Engineer: The target is small ribosomal subunit protein bS6 from unclassified Caldilineaceae.

Target sequence: MGRVQTRGRSGGLMSADTRTYELVYVLPPELRDLELENAHQEVLQVIDRNDGKIVFENSWGIRKLAYPIDKKTEGHYTMLHIDLDPSKVVDVERLLNLSENVMRYLIIRDPVA

Starting binder sequence: MEVIEEKTFEVDGRKVKVEQFEDGLLMVDNPEAPEKTATYLFISFSGRYAFDGPPKSELSEEEIEELEKNQKILLAAAKEYLKEKENQ

Computed backbone of the complex, before any changes:
Amino acid sequence: MGRVQTRGRSGGLMSADTRTYELVYVLPPELRDLELENAHQEVLQVIDRNDGKIVFENSWGIRKLAYPIDKKTEGHYTMLHIDLDPSKVVDVERLLNLSENVMRYLIIRDPVA
Amino acid sequence: MEVIEEKTFEVDGRKVKVEQFEDGLLMVDNPEAPEKTATYLFISFSGRYAFDGPPKSELSEEEIEELEKNQKILLAAAKEYLKEKENQ
């Protein structure tokens, strides 16, 4: 095991070229219960579709926005640690930009040189 | 998830608040910033960061300058906080 050109040892299923990112996203404050959960799951599905893995998830609850978005002044903040191939980050960003329920997102990575 | 520490710094005469979350991420806020150019800074202890503010494509040159000035204030406060934690 291990002379094959795989990155993992036995039991490894994921892409060998993943990095961990912090993703913060904001959902509309009026979403509740099932609608809120569905919107959250849509974000998780974007990650999963790009072969990403959720390592850690933390809800920060309702918090003020730094600036109003669509006249809203607050939203549901969630922070994820995701393992994702760096080549897929642009695809995740593109899909999040198209997501109707995602008011704002940021992927925290190394500073731009 | 809980804020486990909150500290205020003064940078260029402005109060800047740093909140540390249990997951290790910092949120940095300048509540005195003009609304149009306001932003949060999210930064990790490793120094990775992102700004949560308006896209520059929606701003005038004057507003971009103001946003960038605010960004520098937030980074200065964050660096001071991180320096203090390094000494603990």

Analyst: Every structure and binding outcome here is a computed prediction, with no experiment behind it.

Engineer: The binder's loop residue G53 makes backbone hydrogen bonds to the target's Y67 and R104. Is G53A a predicted downgrade from the starting design?

Analyst: No, an upgrade, and it becomes the current lead. A53 only grazes those residues, and the binder's F51 loses its backbone bond to R104, while the binder's F42 gains contact with the target's I108. Alanine may steady the loop by restricting its backbone, but the contacts alone don't explain the gain.

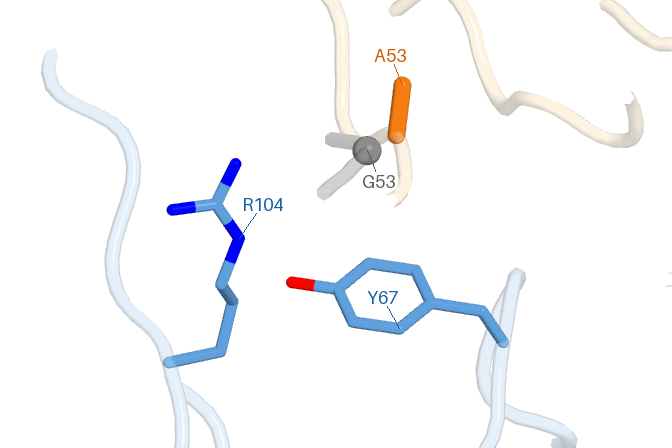
G53A beside the target's Y67 and R104, with the old side chain gray, the new one orange and target residues blue. In every panel, a dashed line is a polar contact in that particular model; a bond that most other predictions lack is treated as absent in the text.

Engineer: Next door, the binder's P54 rests against the target's Y67. Which way does predicted binding move with P54G?

Analyst: Downward. Glycine hardly reaches Y67. It probably costs both a nonpolar surface against the aromatic ring and some stiffness in the loop.

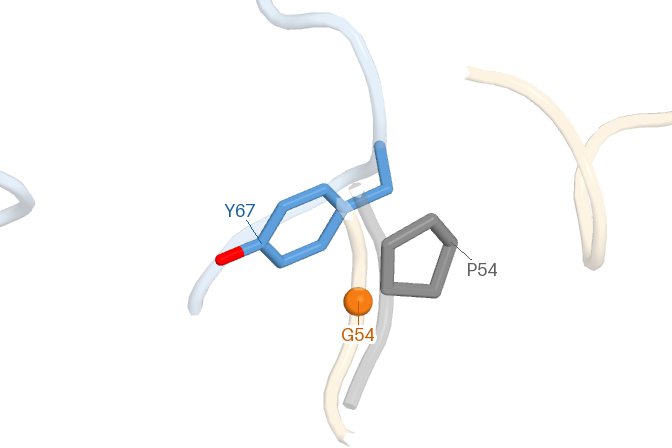
P54G beside the target's Y67.

Engineer: The binder's R48, on strand 5, forms a salt bridge with the target's E22, hydrogen-bonds to its T20 backbone and lies against R109 and D110. Does R48M reduce the modelled hold?

Analyst: Yes, the hold is reduced. Methionine keeps only the R109 contact, though the binder's A53 gains a backbone bond to the target's Y67. A greasy side chain may suit these charged surroundings poorly; this doesn't show that arginine itself is required.

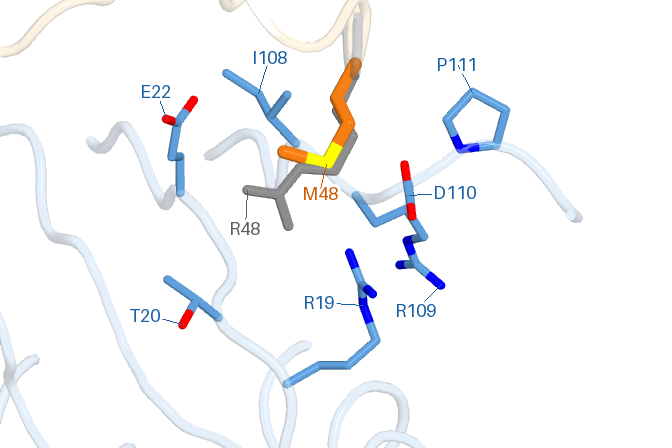
R48M among the target's T20, E22, R109 and D110.

Engineer: The binder's M27, on strand 3, just brushes the target's R63. Sort M27G by its prediction: stronger binder, weaker binder or no change.

Analyst: Much weaker, with no reliable placement of the binder on the target. So faint a contact can't account for that. Glycine is a poor strand former and can leave a cavity, so the damage may be to the binder's own sheet.

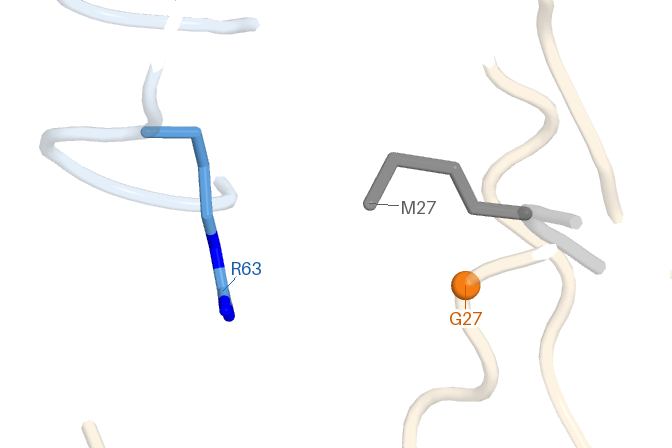
M27G near the target's R63.

Engineer: The binder's E35 touches the target's P68, D52 lies against L106 and forms a salt bridge with R104, and A53 skims Y67 and R104. Should E35I/D52M/A53M count as a predicted downgrade?

Analyst: Yes, a large one. I35 still meets P68, M52 contacts the target's V24, R104 and L106, and M53 makes backbone bonds to Y67 and R104. The salt bridge is gone, however, as are the binder's D23 contacts with the target's M79 and its hydrogen bond to W60. Leaving R104 without its charge partner may hurt, but the mutations can't be judged separately.

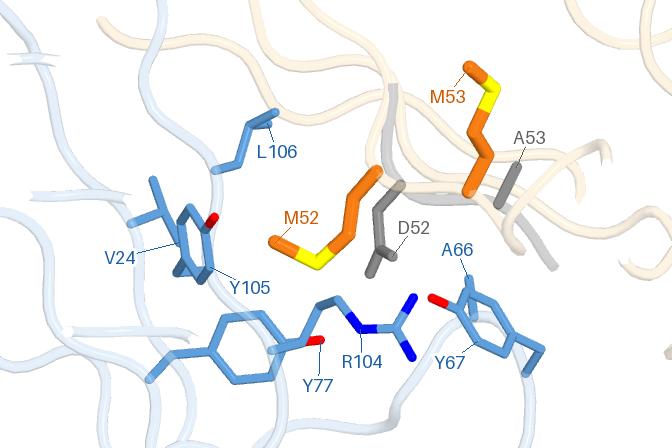
D52M and A53M with the target's V24, Y67, R104 and L106.

Engineer: On strand 3, the binder's L25 sits against the target's W60 and I108. Where does L25N take predicted binding?

Analyst: Sharply downward. Asparagine touches W60 and the target's M79 but leaves I108, as does the binder's F42. The binder's D23 also loses its bond to W60. A polar amide is likely a poor filler for this hydrophobic patch, where leucine can be buried cheaply.

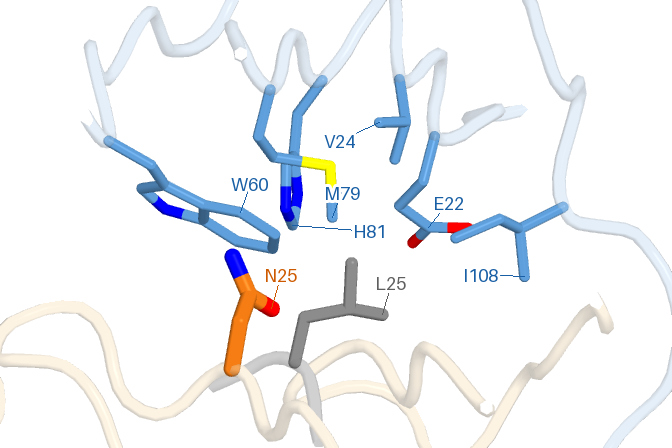
L25N among the target's W60, M79 and I108.

Engineer: Back to the binder's E35, in a loop touching the target's P68. Does E35Y loosen the predicted grip?

Analyst: Yes, it loosens. Tyrosine still touches P68, and the binder's A53 gains a backbone bond to the target's Y67, so the contacts don't explain the decline. Aromatic rings often stack well on proline, but no benefit shows here.

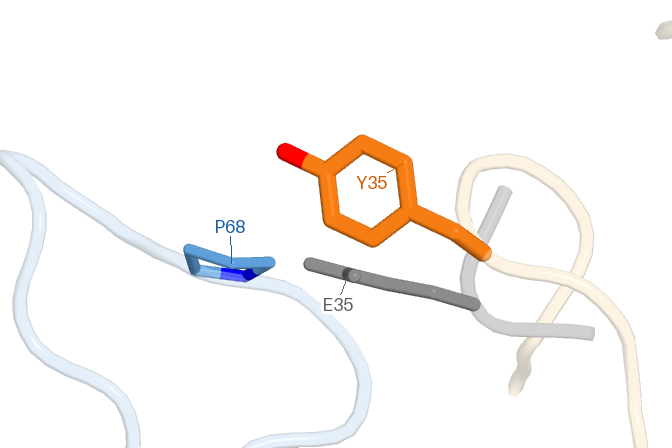
E35Y beside the target's P68.

Engineer: The binder's D23 hydrogen-bonds to the target's N58 and W60 and touches F56 and M79. Its R48 has the links around the target's E22, and its P54 meets Y67. Is D23Y/R48L/P54R modelled as stronger, weaker or unchanged?

Analyst: Far weaker, and the prediction finds no trustworthy binding arrangement. Tyrosine might crowd the space around aspartate's partners, and leucine might sit badly among charges, but no single mutation can be blamed.

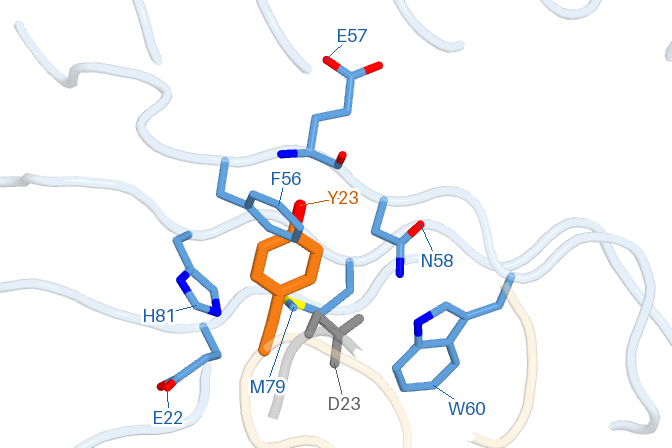
D23Y, overlaid on the current lead's pose, near the target's F56, N58, W60 and M79.

Engineer: Take the binder's P54 alone again, against the target's Y67. Is P54V a step down in the predictions?

Analyst: No, essentially a lateral move, so the current lead keeps proline. Valine preserves the Y67 contact. Set beside glycine, this suggests that a compact nonpolar side chain is enough, without proline's ring.

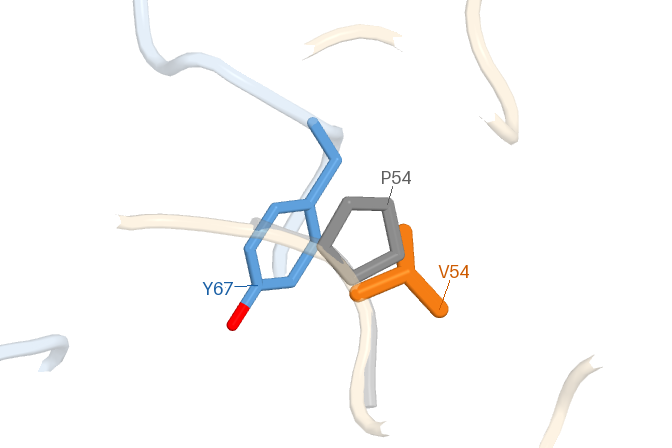
P54V beside the target's Y67.

Engineer: The binder's E2, near the N-terminus, has no lasting contact with the target. In which direction does E2S shift computed binding?

Analyst: Upward, making G53A/E2S the current lead. Serine hydrogen-bonds to the backbone of the target's S59 and settles against W60, which the binder's M1 gives up. A short hydroxyl side chain probably fits close to this target strand more easily than a long, charged one.

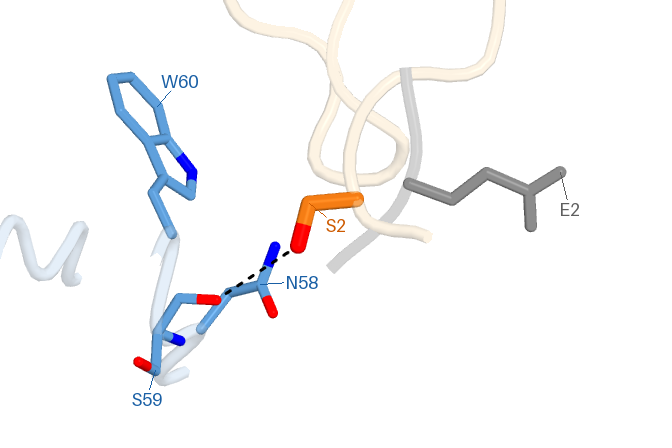
E2S with the target's N58, S59 and W60.

Engineer: The binder's R48 still links to the target's T20, E22, R109 and D110. Does R48Q weaken the predicted hold?

Analyst: No, the hold is about the same, and R48 stays. Glutamine keeps only the R109 contact, just as methionine did. The salt bridge therefore looks dispensable, and the difference may be that glutamine is more comfortable in polar surroundings.

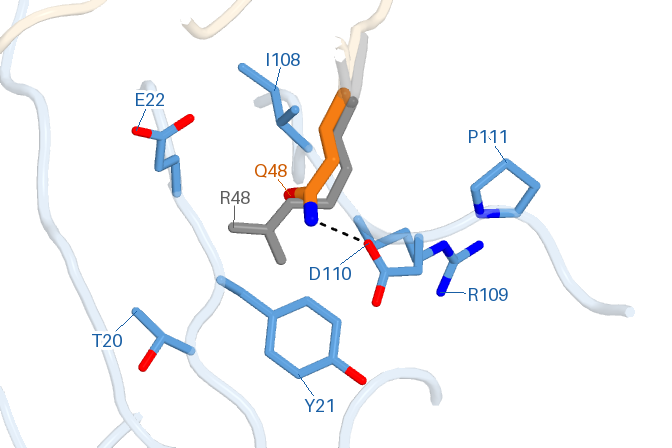
R48Q among the target's T20, E22, R109 and D110.

Engineer: The binder's Y40, on strand 4, lies along the target's K64, L65 and A66 and hydrogen-bonds to the K64 backbone. Which predicted bin does Y40T fall into: stronger, weaker or no change?

Analyst: Weaker, by a wide margin. Threonine makes only a glancing contact with A66. Farther off, the binder's S2 and D23 lose their bonds to the target's S59 and W60, respectively. Threonine is probably too short to cover this stretch, and the binder may sit differently as a result.

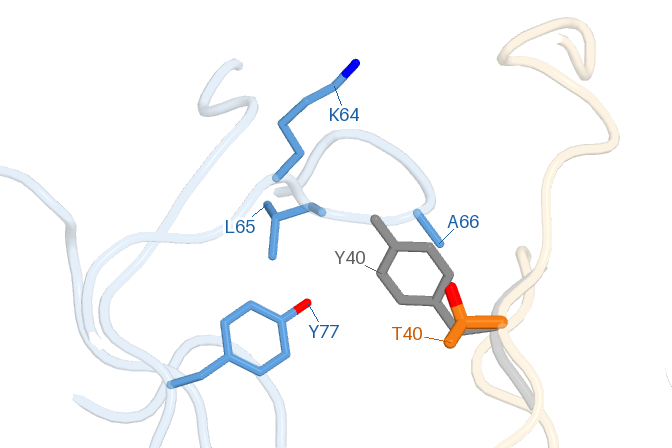
Y40T beside the target's K64, L65 and A66.

Engineer: On strand 2, the binder's F21 leans on the target's W60 and R63. Is F21A expected to be a downgrade from the current lead?

Analyst: Yes, a severe one. Alanine still touches W60 but not R63, and the binder's F42 loses the target's I108. The binder's M27 comes up against R63 without making up the loss. A phenyl ring offers a broad face to both tryptophan and arginine, which a methyl group likely can't replace.

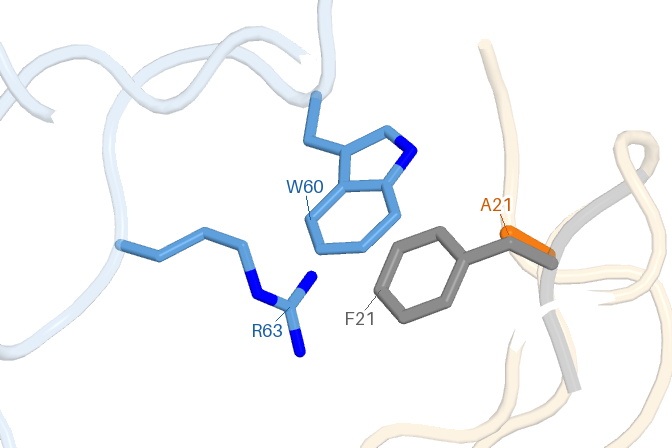
F21A with the target's W60 and R63.

Engineer: Return to the binder's Y40, spanning the target's K64 to A66. Does predicted binding rise or fall with Y40M?

Analyst: It falls, though less steeply than with threonine. Methionine contacts A66 but loses L65 and K64, including the hydrogen bond. Its length may recover some coverage, while a flat ring seems to fit this surface better.

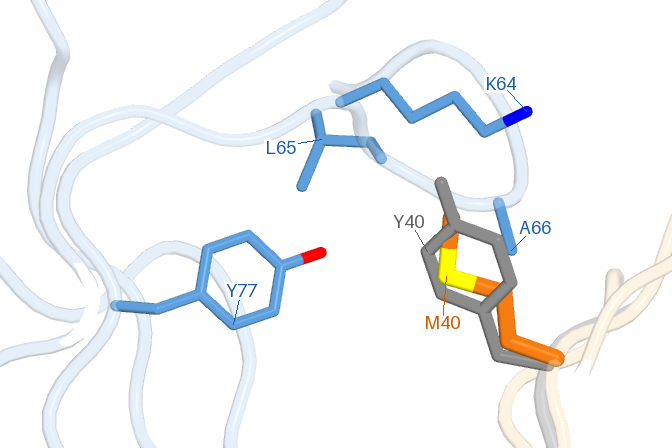
Y40M beside the target's K64, L65 and A66.

Engineer: Does R48S, at the binder arginine that reaches the target's T20, E22, R109 and D110, reduce the computed hold?

Analyst: No, it is essentially unaffected, and the current lead stands. Serine touches R109 and D110 without the bonds to T20 and E22. With glutamine also tolerated and methionine worse, polarity appears to matter more here than length or charge.

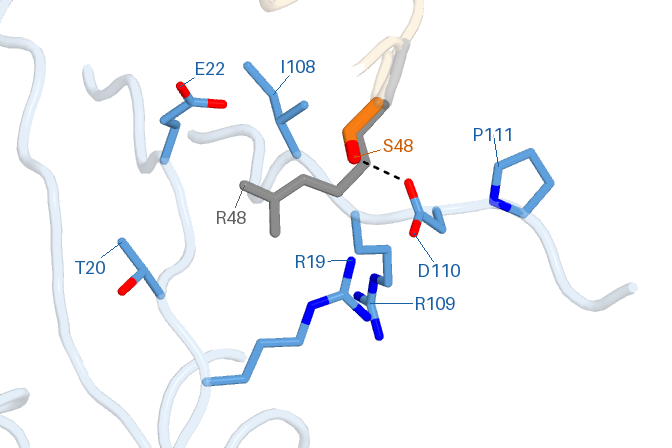
R48S among the target's T20, E22, R109 and D110.

Engineer: The binder's A38 lightly touches the target's A66, Y49 rests on P111, and D52 contacts L106 and pairs with R104. Classify the prediction for A38M/Y49A/D52A: stronger, weaker or no change.

Analyst: Much weaker, with no dependable pose to inspect. This is another heavy loss in a variant that removes D52, which fits a role for its salt bridge. Yet removing the Y49 ring or adding bulk at position 38 could also be responsible.

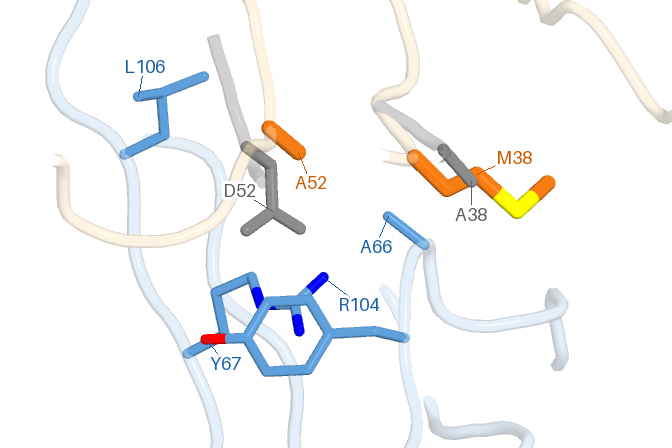
D52A and A38M with the target's A66, Y67, R104 and L106.

Engineer: The binder's S44, on strand 4, scarcely reaches the target's E22. Is S44N a downgrade in the model?

Analyst: No, an upgrade, and the current lead is now G53A/E2S/S44N. Asparagine lies against E22 and hydrogen-bonds to it, probably because the longer side chain brings a donor within reach of the carboxylate. The binder's A53 also gains a backbone bond to the target's Y67, while R48 loses its bond to the target's T20.

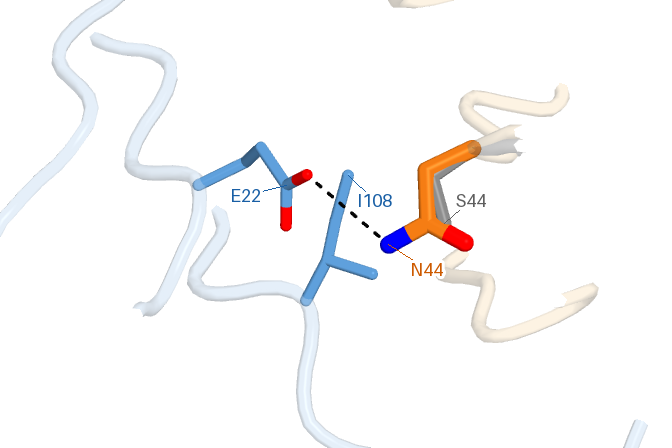
S44N with the target's E22 and I108.

Engineer: The binder's D23 bonds to the target's N58 and W60 and touches F56 and M79. Its Y40 covers the target's K64 to A66, and its E65, in helix 1, has no persistent target contact. Which way does D23G/Y40H/E65A move predicted binding?

Analyst: Upward, and all three mutations join the current lead. G23 trades aspartate's contacts for a backbone bond to the target's H81. The binder's E22 gains a backbone bond to the target's N58, and its L25 reaches M79, though A53's bond to Y67 goes. H40 keeps a ring against L65 and A66 without the K64 bond, and A65 stays clear of the target. Glycine may let its loop nestle closer, but the credit belongs to the set.

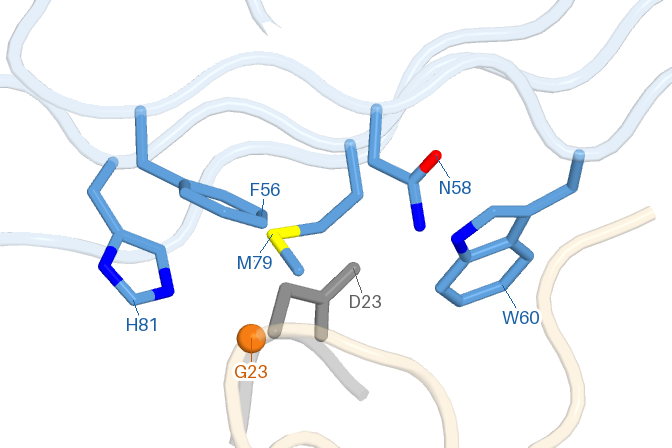
D23G among the target's F56, N58, W60, M79 and H81.

Engineer: The binder's A50, on strand 5, is in marginal contact with the target's L106 and I108. Does A50G lessen the predicted hold?

Analyst: No, it stays about level, so alanine is retained. Glycine only grazes L106. The methyl group apparently contributes little at the interface.

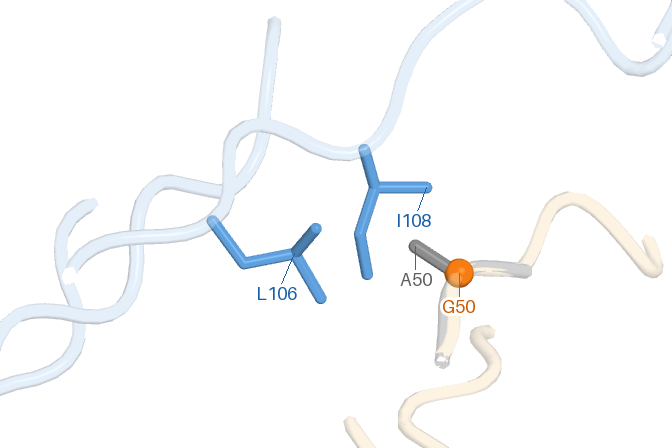
A50G near the target's L106 and I108.

Engineer: Which design comes out best overall?

Analyst: The one carrying E2S/D23G/Y40H/S44N/G53A/E65A. It is predicted to bind far better than the starting design, with a confidently modelled interface.

Final binder sequence: MSVIEEKTFEVDGRKVKVEQFEGGLLMVDNPEAPEKTATHLFINFSGRYAFDAPPKSELSEEEIAELEKNQKILLAAAKEYLKEKENQ

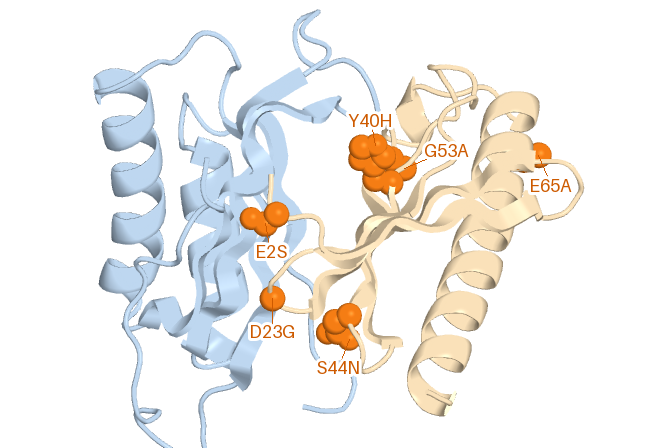
The whole final complex, with the target pale blue, the binder pale orange and side chains that differ from the start shown as orange spheres.

Engineer: What does this target want from a binder?

Analyst: The predictions favor hydrophobic side chains gathered around the target's W60. The binder's F21 covers W60 and R63, L25 reaches W60, M79 and I108, and F42 meets V24, W60 and L106, although F42 is never varied. They also favor a ring at binder position 40 against the target's L65 and A66, and a compact nonpolar residue, proline or valine, at 54 against Y67.

Around that core, they favor short polar side chains that can reach a partner: the binder's S2, which bonds to the target's N58 in the final model, and N44 at the target's E22. Alanine is preferred to glycine at binder position 53, while glycine at 23 is supported only as part of a combination. The binder's E19 and D52 keep salt bridges to the target's R63 and R104, respectively, though neither is tested alone. Binder position 48 accepts arginine, glutamine or serine.

The predictions argue against stripping the ring from binder positions 21 or 40, making 25 polar, placing tyrosine at 35 or methionine at 48, and putting glycine at 54 or 27. Position 27 is a reminder that a residue with little target contact may still be needed to support those that carry the interface.